# A three-helix minibinder against a bacterial DUF4143 domain

The starting design is a 64-residue minibinder that lays three helices and a long loop against its target, a bacterial DUF4143 domain-containing protein.

Target sequence: MGHGLKPVSTECQTSYLLVRVPAYASNRTKRLIKSPKFYWSDTGLAMHVAQEPEPRGAHLENLVLSDLLAWRDIRLDRAGIFQWRTVGGEEVDFVIETADGLLSIEVKATARPRLGDVSNLRLFRQEYGEQARSGLLLHTGEDVGWITPEVLVVPWWRVL

Starting binder: MSERERERFRRRLRFRLRRRHRGGRYVFNEVLFELIDLFITMDPEEAREYIEDYVRAFAAARRR

A model of the two together, with the target as the first chain:
């Protein structure tokens, strides 16, 4: 509430180290969770992982966000970066929105992507139709290819 | 993932994070940016044809 005058506050330093990703809230047939997700900023992620003996999929997801933010920052036109979660528990890590359409991106810490790993990307496409053209699964293995006609799987370490 | 796969994942992630801020600048790989831009503007059928050679090059490079 009233934070008073502090030269450096915990809230100010935390906000500098955190990035808020808003929910994609364009409802069609599914009820959506509207709360944002928080990630480390690029600087915060580097500091956190340097001290982490065993980085995990969440750290990879955060790294992907940092690159998406860089992509957005170099564009000449407006772009949005969101996360998508339904009340029913379906999730897509990132949704990219421009005037041209939507792209859904999933990050999975799997070395062997399977059809089931892209089910939420396919569900997103089913929900948003023509706007949601292709999906992208970033994984930790070696495979590159179209796992469905609409979803490309590619190793994260090839594109980041 | 197996233990060897987890070790490879950790090594790659740490390497990418250390290299991301080379010379005080954010360093990124343009391949992801290109994929995003293509996939936003093209239908999946068009995108598949457009990147066919690229996907083949990725597969070939992984064997080396």
């Amino acid at each position: 509430m009233g934070h008073g005058l502090k030269p450096v506050s915990t809230e100010c330093q935390t906000s500098y180290l955190l990035v808020r990703v808003p929910a994609y809230a364009s409802n069609r047939t599914k009820r959506l969770i509207k709360s944002p997700k928080f990630y480390w900023s690029d600087t915060g992620l580097a500091m956190h992982v340097a001290q982490e003996p065993e980085p995990r999929g969440a750290h990879l997801e955060n790294l992907v966000l940092s690159d998406l933010l860089a992509w957005r920052d170099i564009r000449l036109d407006r772009a949005g970066i969101f996360q998508w979660r339904t009340v029913g528990g379906e999730e897509v890590d990132f949704v990219i929105e421009t005037a041209d359409g939507l792209l859904s991106i999933e990050v999975k810490a799997t070395a062997r992507p399977r059809l089931g790993d892209v089910s939420n990307l396919r569900l997103f496409r089913q929900e948003y139709g023509e706007q949601a053209r292709s999906g992208l699964l970033l994984h930790t293995g070696e495979d590159v290819g179209w796992i469905t006609p609409e979803v490309l799987v590619v190793p994260w370490w090839r594109v980041l | 993932m197996s233990e060897r796969e987890r070790e490879r994942f950790r090594r790659r992630l740490r390497f990418r994070l250390r290299r991301r801020h080379r010379g005080g600048r954010y360093v990124f790989n343009e391949v992801l940016f290109e994929l995003i831009d293509l996939f936003i503007t093209m239908d999946p059928e068009e995108a598949r044809e457009y990147i066919e050679d690229y996907v083949r090059a990725f597969a070939a490079a992984r064997r080396r």

All structures and outcomes here are computational predictions, and none has been tested experimentally.

Helix 1 rests Phe9 and Leu13 on the target's Pro55, Leu60 and Trp156, with Glu5, Arg10 and Arg12 forming salt bridges around them. The loop places Tyr26 and Phe28 along the target helix bearing Asp67 and Ala70. Helix 2 covers a hydrophobic surface running from target Trp71 to Leu103 and Leu152, and helix 3 leans on target Trp146.

Each trial is compared with the template, the best design so far. Residues belong to the binder unless assigned to the target.

## Trial 1: p.Glu5Arg + p.Arg16Asn

The p.Glu5Arg + p.Arg16Asn variant is predicted to associate far less readily than the template. Both sites lie in helix 1. Reversing the charge at position 5 removes the salt bridge to target Arg112, while the short Asn16 gives up arginine's packing on target Trp156 and only grazes target Leu63. Either loss could matter.

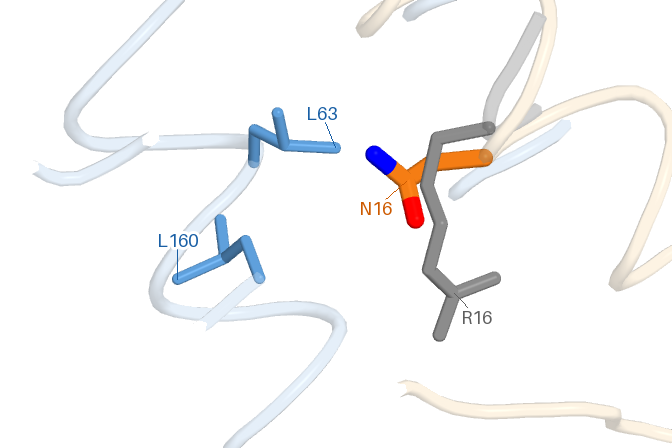
The p.Arg16Asn site near target Leu63 and Leu160, with the old binder laid onto the new pose (old side chain gray, new orange, target residues blue). In every panel, a dashed line is a polar contact in that particular model; the description keeps to bonds found in a majority of the models.

## Trial 2: p.Asn29Asp

For p.Asn29Asp, the predicted outcome is a loss of affinity. Asn29, in the loop, packs against target Leu160, which aspartate hardly reaches, and Tyr26 also loses its hydrogen bonds to target Asp67. A negative charge may be harder to accommodate beside that leucine than a neutral amide.

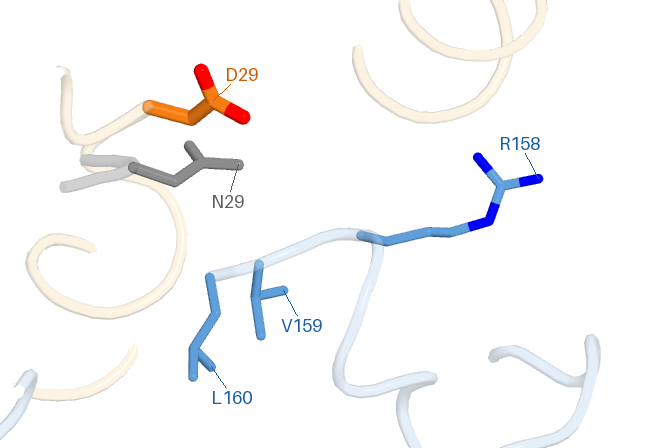
The p.Asn29Asp site beside target Arg158, Val159 and Leu160.

## Trial 3: p.Arg14Lys + p.Asn29Met

Applying p.Arg14Lys + p.Asn29Met yields a looser predicted binder. In helix 1, Lys14 stays on target Pro55 but moves its backbone hydrogen bond from target Pro53 to Glu52. Met29 finds no stable partner. Losing the contact with target Leu160 may again contribute, though the mutations are not separated.

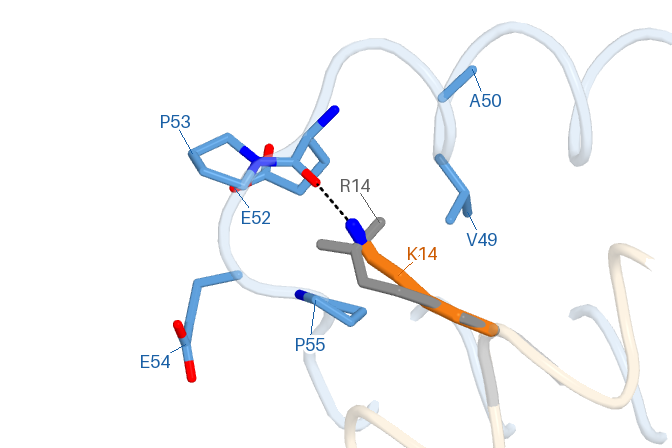
The p.Arg14Lys site along target Glu52, Pro53 and Pro55.

## Trial 4: p.Arg10Glu

Taken on its own, p.Arg10Glu appears binding-neutral in the prediction. The helix 1 salt bridge to target Glu54 becomes a close pairing of like charges, while packing on target Pro55 survives. Perhaps solvent screens these charges enough that the bridge is worth little. Arg10 stays.

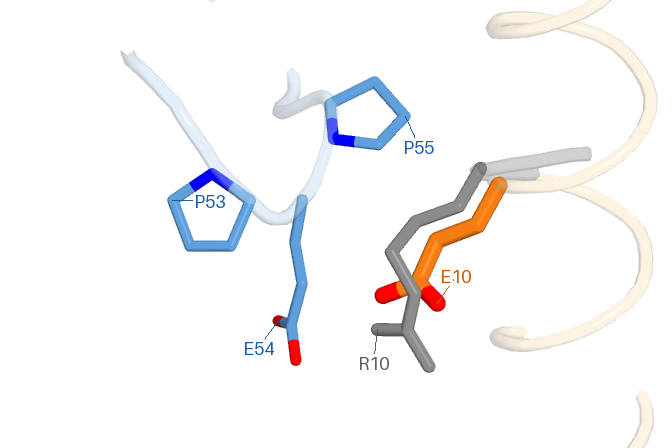
The p.Arg10Glu site facing target Glu54 and Pro55.

## Trial 5: p.Asn29Asp + p.Arg62Leu

With p.Asn29Asp + p.Arg62Leu, the binder is expected to associate less readily. In helix 3, Leu62 packs against target Arg158, which arginine only brushed. Asp29, however, leaves target Leu160 and sits near target Asp67, a likely repulsion. Since Asp29 is unfavorable alone, this says little about the leucine.

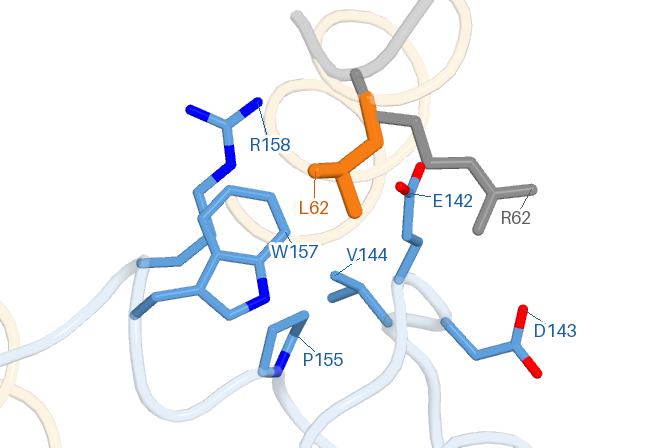
The p.Arg62Leu site near target Trp157 and Arg158.

## Trial 6: p.Tyr26Ile

The prediction for p.Tyr26Ile is essentially unchanged affinity. Tyrosine packs on target Asp42 and Ser66 and hydrogen-bonds to target Asp67, whereas isoleucine makes no lasting contact. These loop interactions seem dispensable, so their loss probably does not explain trial 2. The template keeps Tyr26.

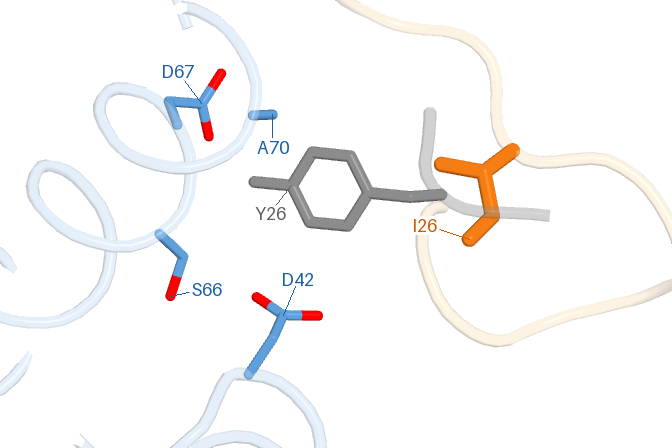
The p.Tyr26Ile site opposite target Asp42, Ser66 and Asp67.

## Trial 7: p.Phe39Met

Introducing p.Phe39Met gives a tighter predicted binder. This helix 2 position sits among the target's Leu103, Ser134, Trp146 and Leu152. Methionine keeps those partners and also reaches target Leu136, while Ile40 settles on target Leu103 and Pro44 on target Trp146. A flexible chain plausibly fits this pocket better than a rigid ring. Arg14 loses its hydrogen bond to target Pro53, but the balance is favorable and this variant becomes the template.

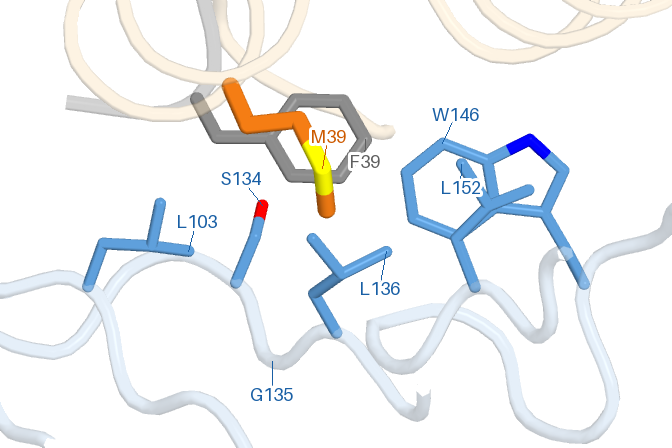
The p.Phe39Met site among target Leu103, Ser134, Leu136, Trp146 and Leu152.

## Trial 8: p.Leu32Phe

By itself, p.Leu32Phe appears to leave predicted binding about where it was. Leu32, in helix 2, touches target Val159 and Leu160, and the ring extends this to target Asp67, Leu68 and Leu138. The contacts do not explain why broader packing brings no benefit. Leu32 is retained.

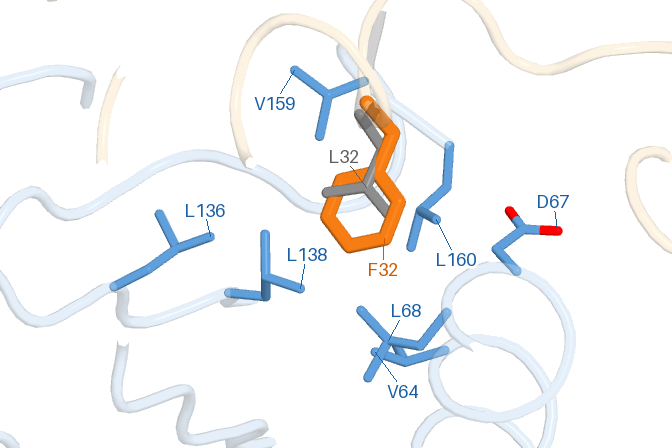
The p.Leu32Phe site amid target Asp67, Leu68, Leu138, Val159 and Leu160.

## Trial 9: p.Glu5Gln + p.Arg56Met

The variant carrying p.Glu5Gln + p.Arg56Met associates less readily in the prediction. Neutral Gln5 lacks the salt bridge to target Arg112. In helix 3, Met56 packs on target Val144 and Arg158 but cannot donate arginine's hydrogen bond to the backbone of that valine. Each mutation removes a polar anchor, and either could be responsible.

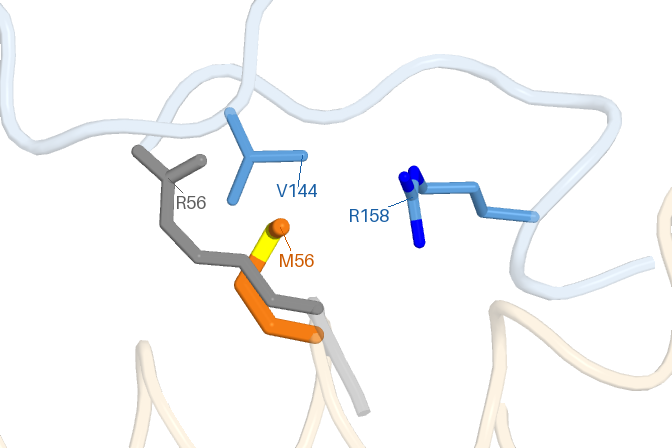
The p.Arg56Met site beside target Val144 and Arg158.

## Trial 10: p.Arg12Trp + p.Tyr26Gln

Together, p.Arg12Trp + p.Tyr26Gln bring a large predicted loss of affinity. Arg12 pairs its charge with target Glu142 and lies against target Trp156 and Trp157. Tryptophan keeps target Trp156 and reaches target Leu160, but sacrifices the salt bridge, and Phe9 and Leu13 lose some packing. Position 26 is scarcely engaged before or after and tolerated isoleucine, so I suspect position 12, although it is not tested alone.

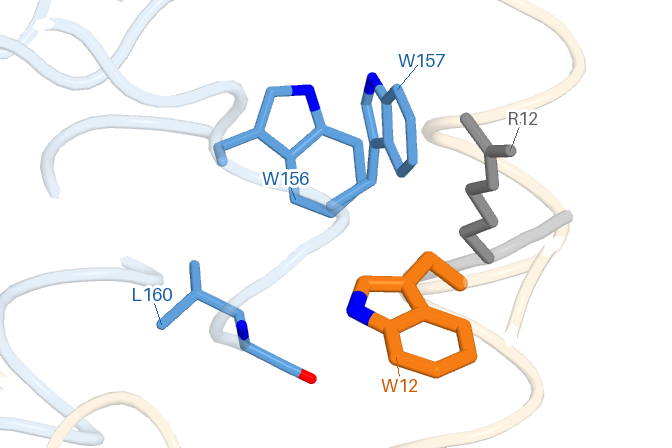
The p.Arg12Trp site near target Trp156, Trp157 and Leu160, with the old binder laid onto the new pose.

## Trial 11: p.Pro44Glu

Applied to the template, p.Pro44Glu yields a looser modelled binder. Proline, at the start of helix 3, packs on target Arg133 and Trp146. Glutamate trades this for a salt bridge to target Arg125 and hydrogen bonds to target Ser134, while Met39 loses target Trp146 and Ile40 loses target Ile96. The new polar bonds apparently do not repay the disturbed hydrophobic packing.

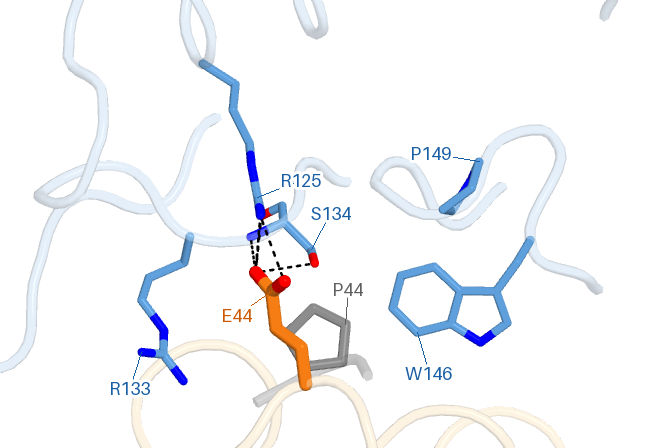
The p.Pro44Glu site with target Arg125, Arg133, Ser134 and Trp146.

## Trial 12: p.Leu13Phe + p.Arg14Tyr

As a pair, p.Leu13Phe + p.Arg14Tyr appear to favor binding in the prediction. Phe13 keeps leucine's contacts with target Pro55, His59, Leu60 and Trp156, and adds target Met47 and Leu63. Tyr14 packs on target Pro53 as well as Pro55 and restores the hydrogen bond to the former's backbone. Arg20 loses a salt bridge to target Asp67, but the rings probably compensate by covering more nonpolar surface. Their contributions cannot be separated, and both enter the template.

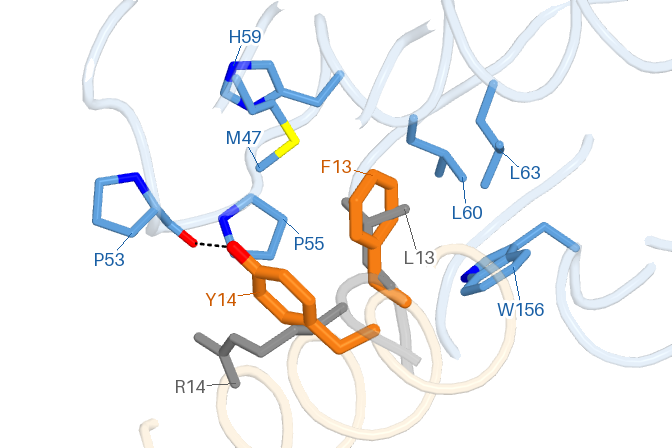
The p.Leu13Phe + p.Arg14Tyr sites against target Met47, Pro53, Pro55, Leu60, Leu63 and Trp156.

## Trial 13: p.Pro44Glu + p.Ala59Ser

The p.Pro44Glu + p.Ala59Ser variant is computed to associate less readily than the new template. Ser59, in helix 3, adds a hydrogen bond to target Arg158 while preserving alanine's packing. Glu44 repeats its earlier exchange of packing for polar bonds, and Met39 again parts from target Trp146. That could account for the result, leaving serine's own effect unknown.

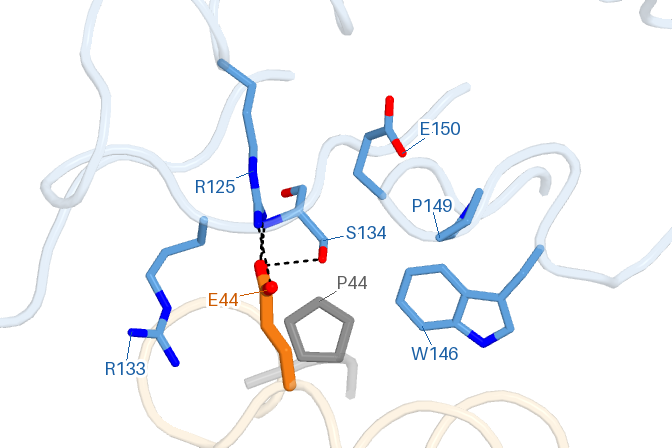
The p.Pro44Glu site among target Arg125, Ser134 and Trp146.

## Trial 14: p.Leu32Phe

For p.Leu32Phe on this template, the predicted outcome is no appreciable change in affinity. The ring again spreads from target Val159 toward Leu68 and Leu138, while Val31 loses its hold on that valine. The site seems to have room for a larger hydrophobe without rewarding it, and leucine stays.

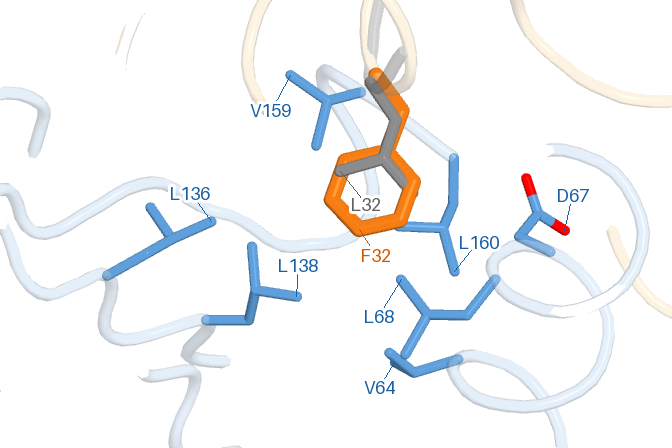
The p.Leu32Phe site with target Leu68, Leu138 and Val159.

## Trial 15: p.Phe28Asp + p.Arg48His

Combining p.Phe28Asp + p.Arg48His produces a much looser predicted binder. In helix 3, His48 reproduces arginine's packing and hydrogen bonds at target Trp146 and Pro149. In the loop, Asp28 abandons phenylalanine's contacts with target Ala70 and Ile74, and Asn29 slips off target Val159. Replacing a ring with a charge on this nonpolar patch is the likelier cause, though it is not isolated.

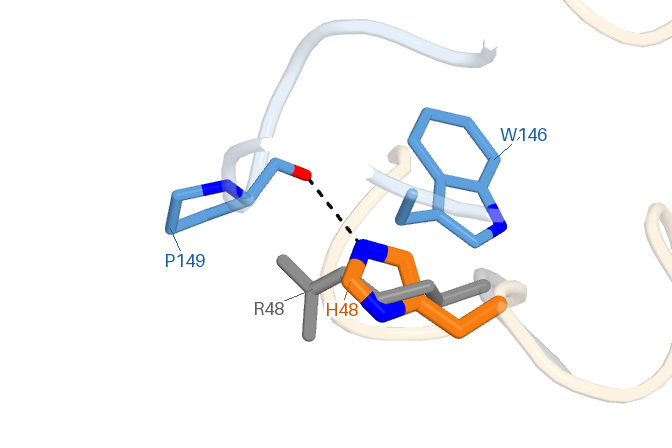
The p.Arg48His site beside target Trp146 and Pro149.

## Trial 16: p.Arg8Lys + p.Arg10Glu

Taken together, p.Arg8Lys + p.Arg10Glu appear to disfavor binding in the model. Lys8 gains a salt bridge to target Glu142, which Arg8 only skimmed, while Glu10 again sets a like charge beside target Glu54. Met1 lifts off target Thr110 and Thr140. Glu10 was tolerated on the starting design, so the lysine, the combination or the changed template could be responsible; the contacts do not settle it.

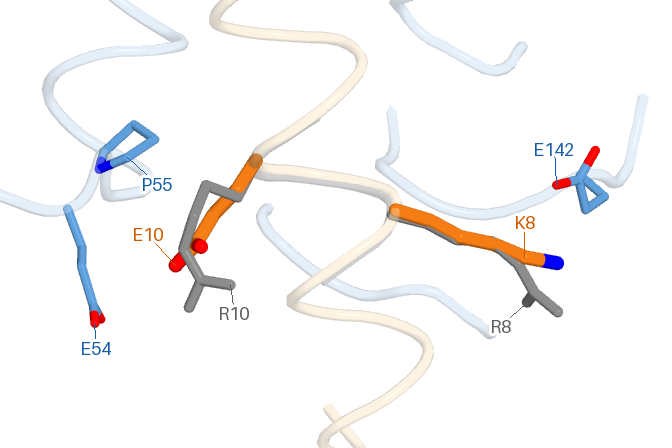
The p.Arg8Lys + p.Arg10Glu sites with target Glu54, Pro55 and Glu142.

## The resulting design

The best design carries p.Leu13Phe + p.Arg14Tyr + p.Phe39Met. It is predicted to bind better than the starting design, with a confidently modelled interface.

Final binder: MSERERERFRRRFYFRLRRRHRGGRYVFNEVLFELIDLMITMDPEEAREYIEDYVRAFAAARRR

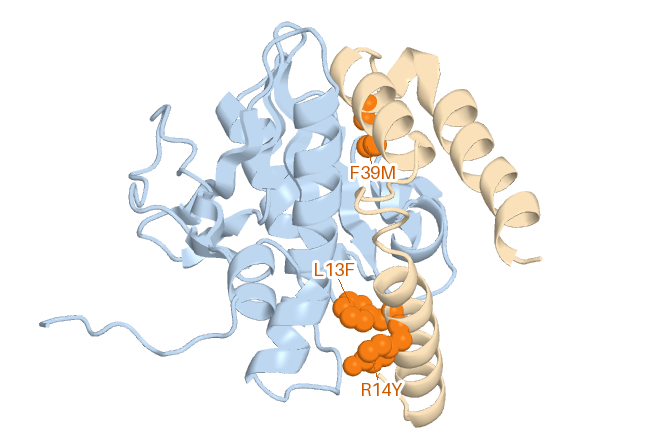
The whole final complex, with the target pale blue, the binder pale orange and side chains that differ from the start as orange spheres.

## What this target wants

The predictions favor well-fitted hydrophobic packing in two regions. On helix 1, aromatic residues at 13 and 14, tested only together, join Phe9 over the target surface around Pro55, Leu60 and Trp156. On helix 2, flexible methionine at 39 suits the pocket of target Leu103, Leu136 and Trp146, with Pro44 packed alongside.

They also favor keeping neutral Asn29 by target Leu160. Evidence from paired mutations supports Phe28 on target Ala70 and Ile74, acidic Glu5 opposite target Arg112, Arg12 opposite target Glu142, and the long arginines at 16 and 56. Positions 10, 26 and 32 each tolerate the single mutation tried there, without predicted gain.

The changes to avoid are acidic side chains at 29 and 44, and probably 28. More generally, the predictions do not favor trading nonpolar packing for polar bonds here, and extra contacts alone are no assurance of improvement.